# Supplementary Note: Residue-Level Determinants of a Minibinder Interface on a DUF5615 Family PIN-like Protein

The target is a DUF5615 family PIN-like protein from Bacteroidota.

Target sequence: MKVVVDMCQSPLIADGLRTAGHDATHWPIIGPSNALDEEIARWAVEHDAVVPTHDLDFGDLLAASRAKGPSVIIVREEDTMPERVPGPVLQVLAQFNADLATGSLISMTSQSARVRKLPMH

Starting binder sequence: SSELIEKLRVFAIKAFTRAFDKYGDEYSFDELIELVYKSVQKEEKFKNFTKKELLEEFGGVFKDLWDLFN

Folding the sequences together gives this model.
Amino acid sequence: MKVVVDMCQSPLIADGLRTAGHDATHWPIIGPSNALDEEIARWAVEHDAVVPTHDLDFGDLLAASRAKGPSVIIVREEDTMPERVPGPVLQVLAQFNADLATGSLISMTSQSARVRKLPMH
Amino acid sequence: SSELIEKLRVFAIKAFTRAFDKYGDEYSFDELIELVYKSVQKEEKFKNFTKKELLEEFGGVFKDLWDLFN
Repeated sequence: MKVVVDMCQSPLIADGLRTAGHDATHWPIIGPSNALDEEIARWAVEHDAVVPTHDLDFGDLLAASRAKGPSVIIVREEDTMPERVPGPVLQVLAQFNADLATGSLISMTSQSARVRKLPMH
Repeated sequence: SSELIEKLRVFAIKAFTRAFDKYGDEYSFDELIELVYKSVQKEEKFKNFTKKELLEEFGGVFKDLWDLFN
């Protein structure tokens, strides 16, 4: 899948996703390092990219705007090792491919995933 | 006005997410709604909105976010 990793996350996450065969790019390669979340989201929609994130900001952006995309993966696990962070994202990409392709907000913990189809009403 | 409601939506959803991030492990959904309402009342442009109106407009999306984040 095409994946854009925001500038607040390690480029190692994008590297790990690429090693697993995904088209993953760290945002500073694409645009300004101080881009707003809205700019990243617009780019992701234009390029059919999924946005993995560690915080709730993209979730509130999608909910507030009633957007149909991009698909966002919120990883809520507290594990901080860079090479382990791609693990939860890789699991969601494998298990929820169809939901991610049609516009979904997914929240992932160590034991479960929650899925909401976009747009949020 | 419709424009004001859309501005309130952006503000209230952000307030909900921040309240959840800070207190979601300790507070119930209803307690988070109280925090959101207090934040809405502090804003001069939104202070005329009641809690009932807030829940009528955005209660569904607040519940969706609550369920998603838990």

All structures and outcomes below are computed, not measured: each verdict on binding reflects how favourably a structure-prediction model rates that variant's interface with the target.

## The first helix beside target residues Leu56 to Arg66

The first mutant carries Thr17Ser, in the binder's first helix. Thr17 packs against target Leu56 and Asp60. Binding of the binder after Thr17Ser is predicted to be better than that of the starting design, so serine is carried forward in the working design. Ser17 still packs on target Leu56 and now hydrogen-bonds to target Asp60. Elsewhere, binder Arg9 and Asp64 both gain hydrogen bonds to target His121. A plausible reason is that the small hydroxyl side chain suits a spot beside an acidic residue.

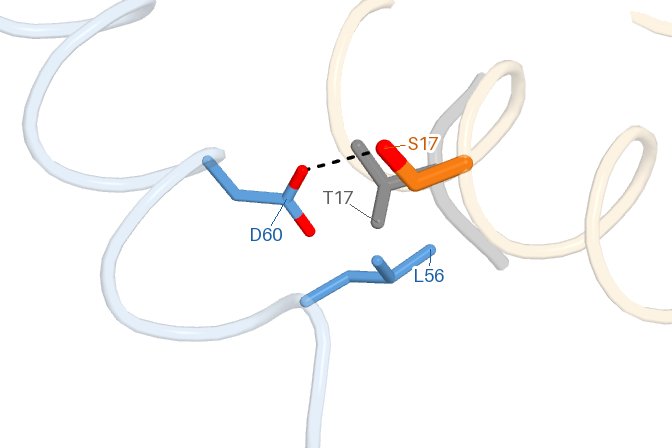
Close-up of Thr17Ser with target Leu56 and Asp60; the old side chain is gray, the new one orange and the target's residues blue. In every panel, a dashed line is a polar contact in that particular model; a bond that most other predictions lack is treated as absent in the text.

The next mutant combines Glu6Pro and Arg9Asn, both in the first helix. In the working design, binder Glu6 forms a salt bridge with target Arg66. Binder Arg9 hydrogen-bonds to the backbone of target Ala63, Ala64 and His121 and packs on Ala64 and Arg66, despite its like charge close to Arg66. Here is the call for Glu6Pro with Arg9Asn: predicted binding is far down, and the working design stands. Pro6 makes no lasting contact with the target, while Asn9 keeps only target Ala64. The likely reason is the loss of charge pairing and hydrogen bonding, though the two mutations cannot be separated here.

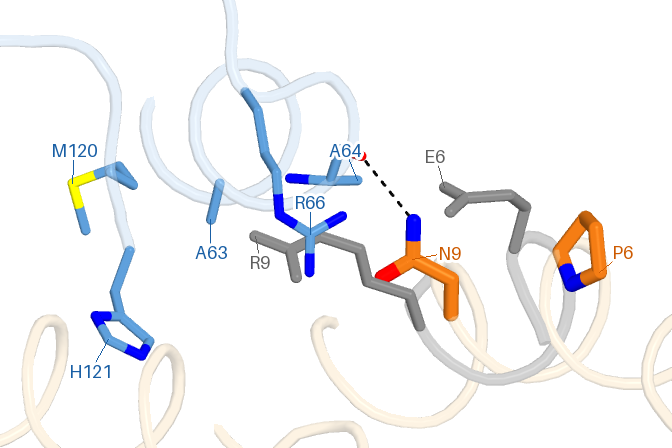
Close-up of Glu6Pro and Arg9Asn with target Ala63, Ala64, Arg66, Met120 and His121.

Val10Phe and Asp64Val come together in the next mutant. Val10, in the first helix, only grazes target Ala64. Asp64, in the third helix, forms a salt bridge with target Arg116 and hydrogen-bonds to both the side chain and the backbone of target His121. Computed scoring of Val10Phe with Asp64Val against the target places it below the working design, which is retained. Phe10 now packs on target Ala64 and Ser65, and Val64 packs on target Arg116 and Met120. Valine cannot pair with a positive charge, which may explain the drop, but the contribution of Val10Phe is not isolated.

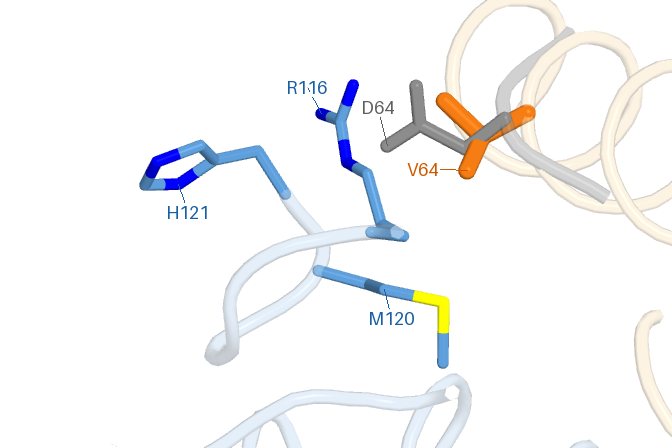
Close-up of Asp64Val with target Arg116, Met120 and His121.

Another paired mutant holds Val10Ile and Ser17Lys. Binder Val10 again has little more than a glancing contact with target Ala64, while Ser17 packs on target Leu56 and hydrogen-bonds to target Asp60. Here's the takeaway for Val10Ile with Ser17Lys: predicted binding deteriorates badly, and neither mutation is kept. The model does not settle on a trustworthy placement, so no new contacts can be described. Lysine is much longer than serine and may not fit beside Leu56, even with acidic Asp60 nearby; the part played by Val10Ile remains unknown.

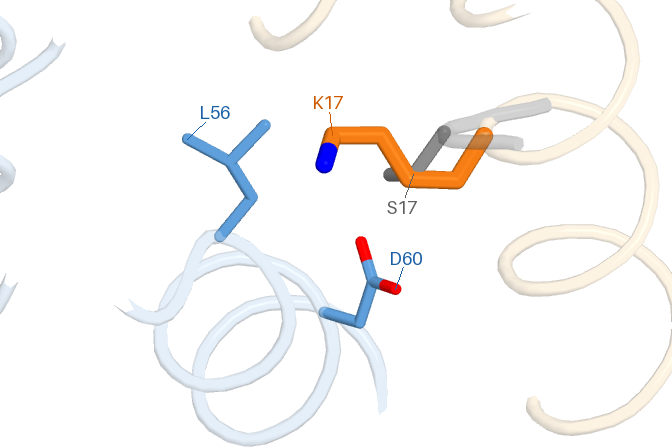
Close-up of Ser17Lys with target Leu56 and Asp60.

Ile13Tyr is a single mutation in the middle of the first helix, where binder Ile13 packs on target Asp60, Ala63 and Ala64. The binder bearing Ile13Tyr is predicted to engage the target far less tightly than the working design does, so isoleucine stays. Again the model offers no reliable placement, and the fate of the individual contacts is unknown. Tyrosine is larger and brings a polar hydroxyl, so it may be a poor match for a site lined by two small alanines.

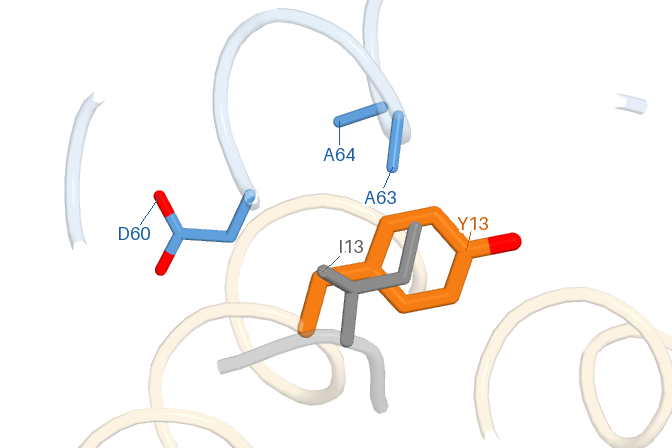
Close-up of Ile13Tyr with target Asp60, Ala63 and Ala64.

## The third helix over target residues Leu56 to Ala63 and Met120

Leu65Phe changes a residue in the binder's third helix. In the working design, Leu65 packs on target Met120. Binding of the binder after Leu65Phe is predicted to be better than that of the working design, and phenylalanine is carried forward. Phe65 packs on target Leu56, while binder Asp21 gains packing on Leu56 and a salt bridge with target Arg76. Binder Ser17 gives up its packing on Leu56. The larger, nonpolar aromatic ring probably covers this greasy surface better than leucine does.

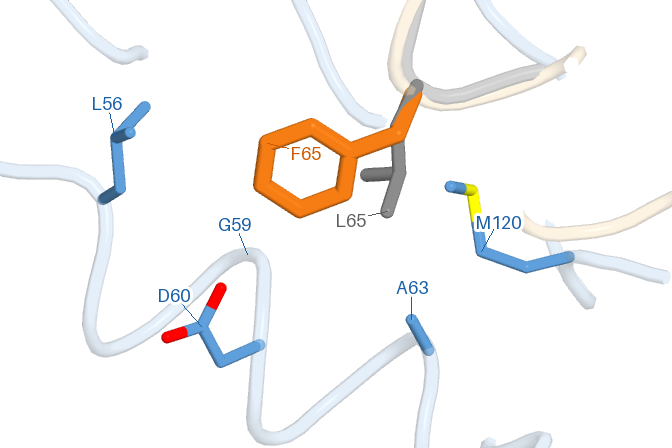
Close-up of Leu65Phe with target Leu56, Gly59, Asp60, Ala63 and Met120.

The next mutant joins Phe65Tyr with Asn70Leu. Binder Phe65 packs on target Leu56, and Asn70, in the loop after the third helix, makes a hydrogen bond through its own backbone to target Arg114. Here is the call for Phe65Tyr with Asn70Leu: predicted binding is down, and the working design is unchanged. Tyr65 hydrogen-bonds to target Asp60 and to the backbone of target Leu56, Gly59 and Asp60, and packs on Gly59, Asp60 and Met120. Leu70 keeps the backbone bond to Arg114. These richer local contacts do not explain the poorer result, and the mutations are not separated.

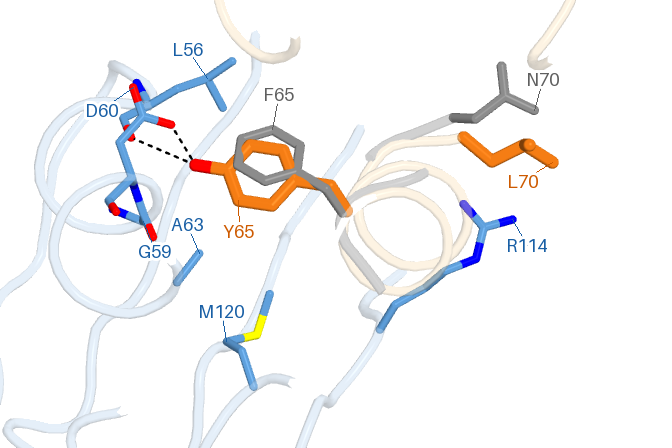
Close-up of Phe65Tyr and Asn70Leu with target Leu56, Gly59, Asp60, Ala63, Arg114 and Met120.

Lys14Arg and Val61Phe are tested together. Binder Lys14, in the first helix, forms salt bridges with target Asp57 and Asp60; Val61, in the third, packs on target Ala63 and His121. Computed scoring of Lys14Arg with Val61Phe places it far below the working design, and neither mutation is adopted. Arg14 is left with only marginal contact to target Glu38 and Asp60. Phe61 packs on target Ala63 and Met120, while binder Arg9 loses its packing on Ala64, and Asp64 its packing on Arg116 and Met120. The bulkier phenylalanine may disturb these neighbours, but the pair gives no separate verdict.

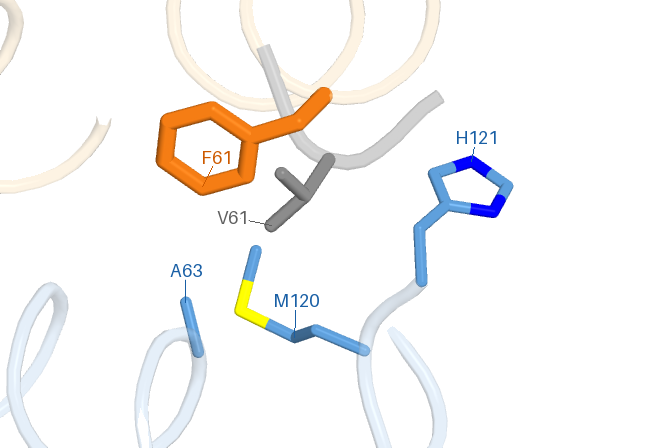
Close-up of Val61Phe with target Ala63, Met120 and His121.

Lys38Glu and Phe69Tyr form the next mutant. Lys38, in the second helix, has no lasting contact with the target. Phe69, near the end of the third helix, packs on target Leu56, Ile74, Arg76 and Ser107. Here's the takeaway for Lys38Glu with Phe69Tyr: predicted binding improves, and both mutations enter the working design. Glu38 still does not touch the target. Tyr69 keeps its packing on Leu56, Arg76 and Ser107, loses Ile74, and gains a hydrogen bond from its own backbone to Arg76. Tyrosine retains the aromatic ring while adding polarity near a charged residue, which may help; a contribution from Lys38Glu cannot be excluded.

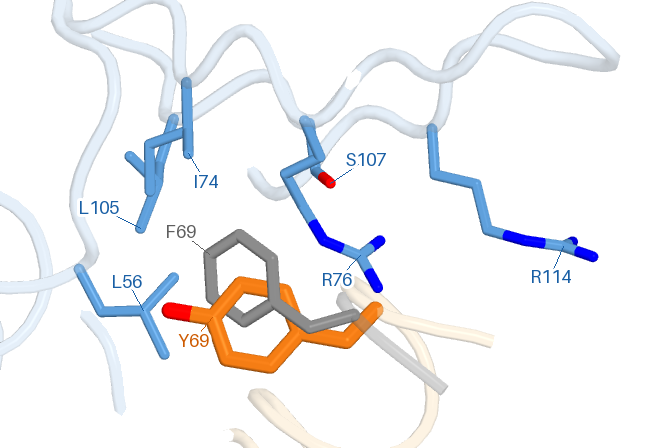
Close-up of Phe69Tyr with target Leu56, Ile74, Arg76, Leu105, Ser107 and Arg114.

## Polar anchors and the strand contact at Leu68

Arg9Phe and Asp64Ser alter two polar positions at once. Binder Arg9 hydrogen-bonds to the backbone of target Ala63, Ala64 and His121, and binder Asp64 holds target Arg116 by a salt bridge and target His121 by hydrogen bonds. The binder bearing Arg9Phe and Asp64Ser is predicted to engage the target far less tightly than the working design does, so both original residues remain. The model gives no dependable placement from which to read new contacts. Phenylalanine cannot hydrogen-bond through its side chain and serine carries no charge, so lost polar anchoring is a reasonable, though undivided, explanation.

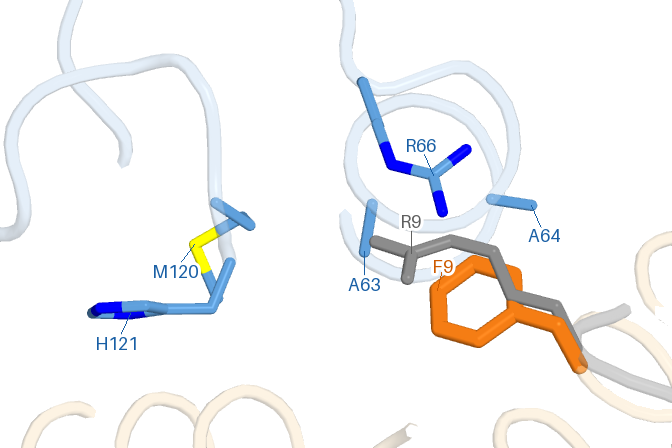
Close-up of Arg9Phe, with the variant laid onto the earlier design's pose, and target Ala63, Ala64, Arg66, Met120 and His121.

Leu68Met stands alone in the third helix. Leu68 packs on target Leu105, Ile106, Ser107, Arg114 and Val115. Binding of the binder after Leu68Met is predicted to be worse than that of the working design, and leucine is kept. Met68 preserves all of those contacts, adds packing on target Arg116 and makes a backbone hydrogen bond to Ser107. Farther away, binder Asp21 loses Leu56 and Asp64 loses its bond to the backbone of His121. The local contacts do not account for the decline.

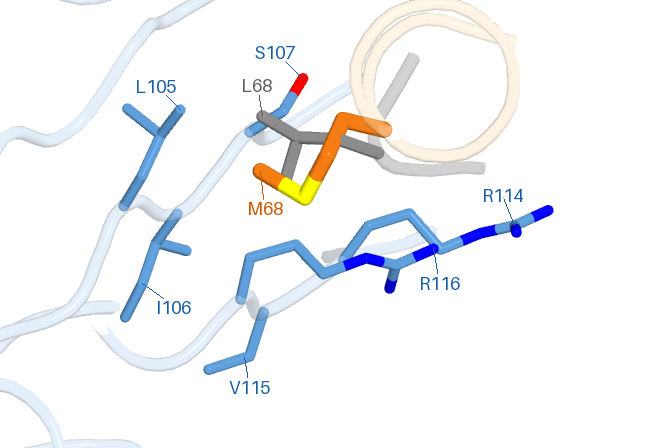
Close-up of Leu68Met with target Leu105, Ile106, Ser107, Arg114, Val115 and Arg116.

## The corner formed by target Leu56 and Arg76, and the helix beside it

Asp21Trp, at the far end of the first helix, is combined with Tyr69Val. Binder Asp21 packs on target Leu56; Tyr69 packs on target Leu56, Arg76 and Ser107. Here is the call for Asp21Trp with Tyr69Val: predicted binding is sharply down, and the working design stands. Trp21 packs on target Asp55 and Leu56. Val69 keeps Leu56 and its backbone bond to Arg76 but no longer packs on Arg76 or Ser107. Valine's smaller, non-aromatic side chain may leave that corner undercovered, although tryptophan's effect is not isolated.

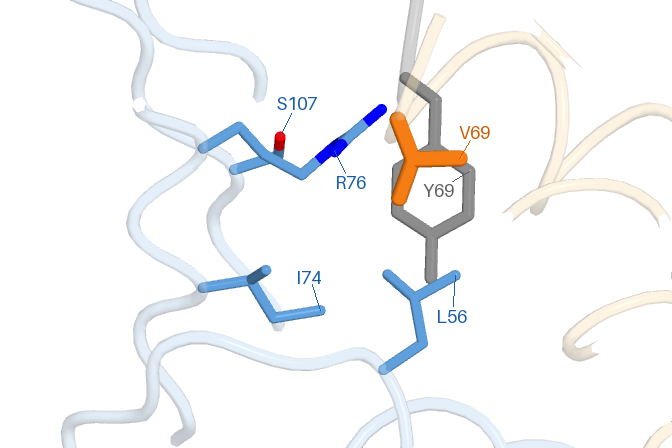
Close-up of Tyr69Val with target Leu56, Ile74, Arg76 and Ser107.

Lys14Arg returns, this time with Phe20Tyr, both in the first helix. In the current working design, binder Lys14 makes only slight contact with target Asp60, and Phe20 packs on target Arg76. Computed scoring of Lys14Arg with Phe20Tyr places it level with the working design, which is left as it is. Arg14 stays marginal, and Tyr20 exchanges packing for a hydrogen bond to Arg76. Keeping the positive charge at 14 and the ring at 20 may be why little changes. The result also makes Val61Phe the likelier culprit in the earlier pair, though the background differs.

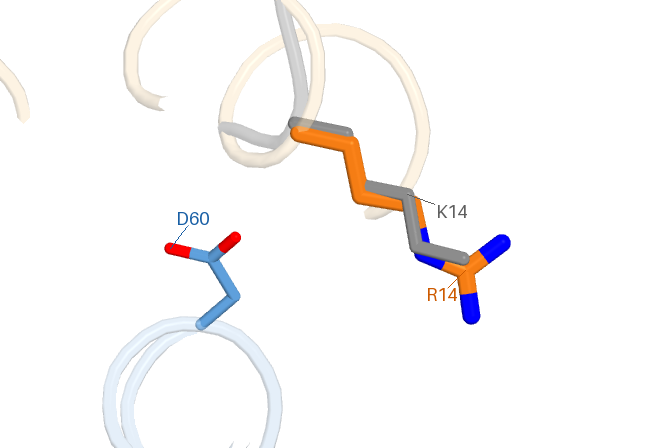
Close-up of Lys14Arg with target Asp60.

Arg9Tyr tests position 9 by itself. Binder Arg9 has the same backbone hydrogen bonds to target Ala63, Ala64 and His121, plus packing on Ala64 and Arg66. Here's the takeaway for Arg9Tyr: predicted binding deteriorates badly, and arginine is retained. Tyr9 packs on target Ala63, Ala64 and Arg66 but hydrogen-bonds only to the backbone of Ala63. Removing the like charge near Arg66 brings no predicted benefit. Tyrosine's single hydroxyl probably cannot replace arginine's several hydrogen bonds.

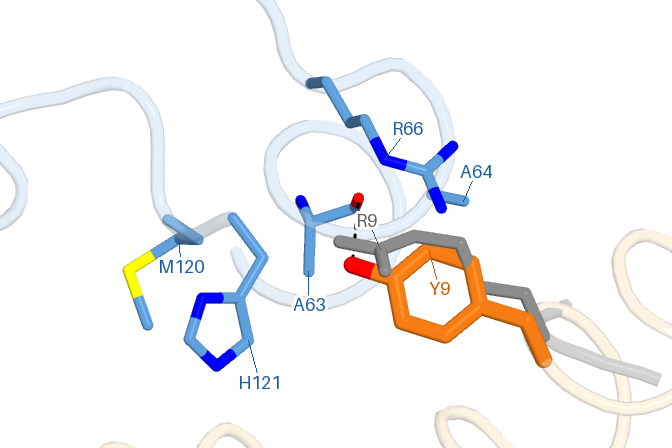
Close-up of Arg9Tyr with target Ala63, Ala64, Arg66, Met120 and His121.

Ile13Met revisits the middle of the first helix, where binder Ile13 packs on target Asp60, Ala63 and Ala64. The binder bearing Ile13Met is predicted to engage the target far less tightly than the working design does, so isoleucine remains. Met13 retains both alanines but loses Asp60, and binder Arg9 loses its bond to the backbone of His121. Methionine is nonpolar too, so greasiness alone seems insufficient; its longer, more flexible chain may fit less well.

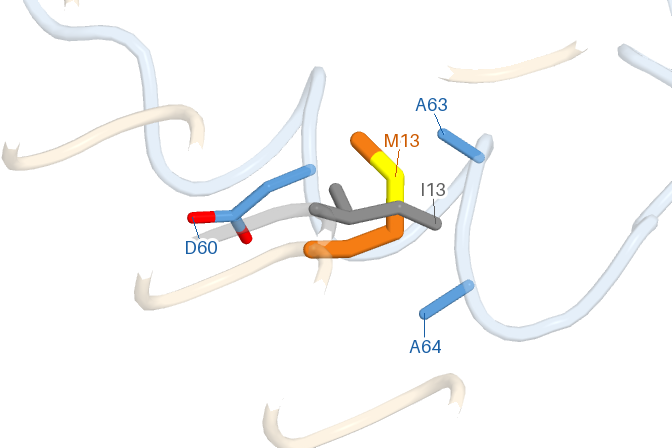
Close-up of Ile13Met with target Asp60, Ala63 and Ala64.

## Position 69 at target Arg76, and position 17 again

Glu6Tyr and Tyr69Gln are introduced together. Binder Glu6 forms its salt bridge with target Arg66, while Tyr69 packs on target Leu56, Arg76 and Ser107. Binding of the binder after Glu6Tyr with Tyr69Gln is predicted to be far worse than that of the working design, and neither is kept. Tyr6 merely brushes target Ala64 and Ser65. Gln69 hydrogen-bonds to Arg76 and Ser107 but loses its packing on Leu56. A missing salt bridge and a missing aromatic ring could each contribute.

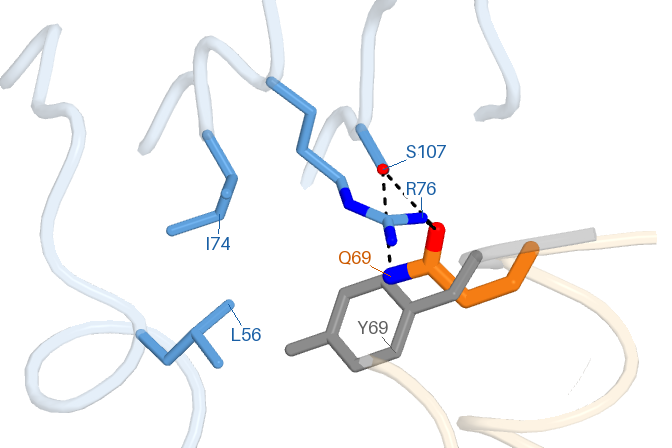
Close-up of Tyr69Gln with target Leu56, Ile74, Arg76 and Ser107.

Tyr69Asp changes the same third-helix position alone, replacing the ring that packs on target Leu56, Arg76 and Ser107. Here is the call for Tyr69Asp: predicted binding is far down, and tyrosine stays. Asp69 forms a salt bridge with Arg76 but loses the packing, and binder Leu68 no longer packs on target Ile106 and Val115. The well-matched charge evidently does not make up for the lost aromatic surface in the model.

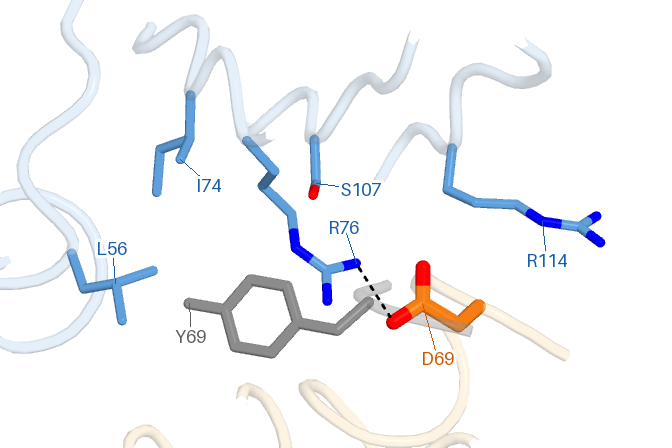
Close-up of Tyr69Asp with target Leu56, Ile74, Arg76, Ser107 and Arg114.

Ser17Thr restores the starting residue within the current working design. Binder Ser17 packs on target Leu56 and hydrogen-bonds to target Asp60. Computed scoring of Ser17Thr places it level with the working design, and serine is left in place. Thr17 keeps the hydrogen bond and packs on Asp60 instead of Leu56. The shared hydroxyl may explain the near equivalence, and the benefit of serine seen in the starting design appears to depend on its surroundings.

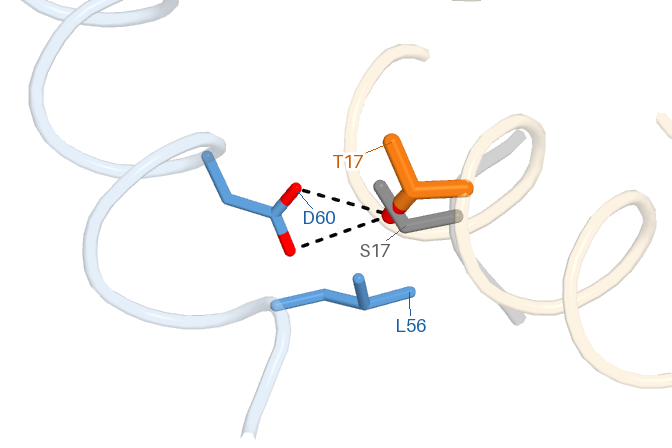
Close-up of Ser17Thr with target Leu56 and Asp60.

Tyr69Lys puts a positive charge where binder Tyr69 packs on target Leu56, Arg76 and Ser107. Here's the takeaway for Tyr69Lys: predicted binding deteriorates badly, and the working design is unchanged. The binder adopts a different pose, in which Lys69 has no stable contact with the target. Losing the ring while placing like charge near Arg76 is a likely cause.

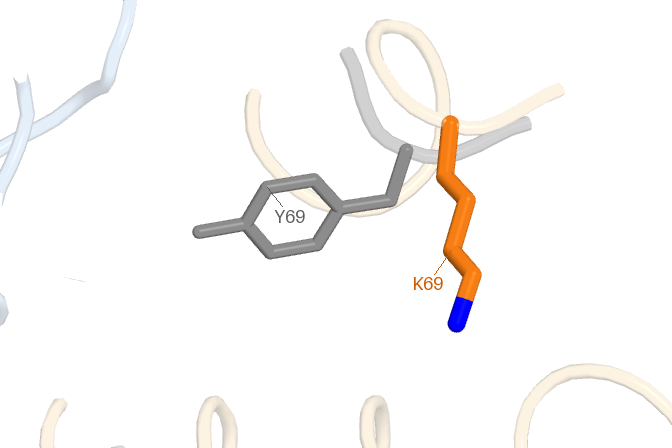
Close-up of Tyr69Lys, with the old binder laid onto the new pose; no target residue is close enough to be drawn.

## The final design and what this target wants

The overall best design carries Thr17Ser, Leu65Phe, Lys38Glu and Phe69Tyr, and its predicted binding is far better than that of the starting design.

Final binder sequence: SSELIEKLRVFAIKAFSRAFDKYGDEYSFDELIELVYESVQKEEKFKNFTKKELLEEFGGVFKDFWDLYN

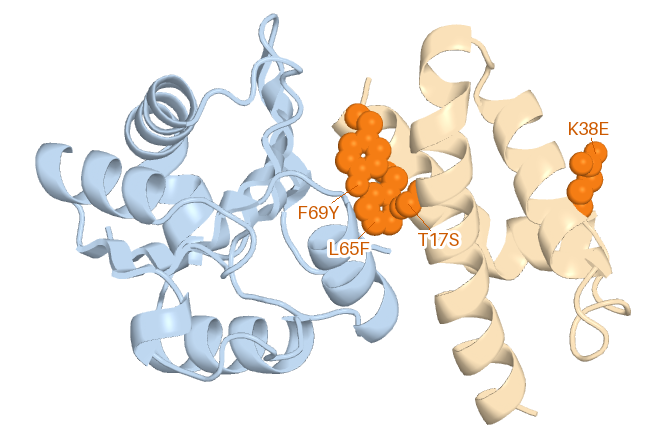
The whole final complex, with the target pale blue, the binder pale orange and the side chains that differ from the start shown as orange spheres.

The predictions favor a binder whose first helix lies along target Leu56 to Arg66 and whose third helix reaches target Leu105 to Arg116. Position 9 wants arginine: asparagine, phenylalanine and tyrosine all accompany large predicted losses, with tyrosine the isolated case. Position 13 wants isoleucine, since neither tyrosine nor methionine substitutes for it. Position 17 accepts a small hydroxyl residue, serine or threonine, while lysine is best avoided, with the caution that it was tested alongside another mutation.

Position 65 favors a nonpolar aromatic residue, and position 68 favors leucine. Position 69 wants an aromatic side chain, preferably tyrosine; aspartate and lysine fail there individually in the predictions, and valine and glutamine fail in pairs. Acidic residues at 6 and 64 suit target Arg66 and Arg116, although their replacements were never tested alone. The broader lesson is to match charge where the target offers it without giving up close packing, and to remember that extra contacts alone do not guarantee better predicted binding.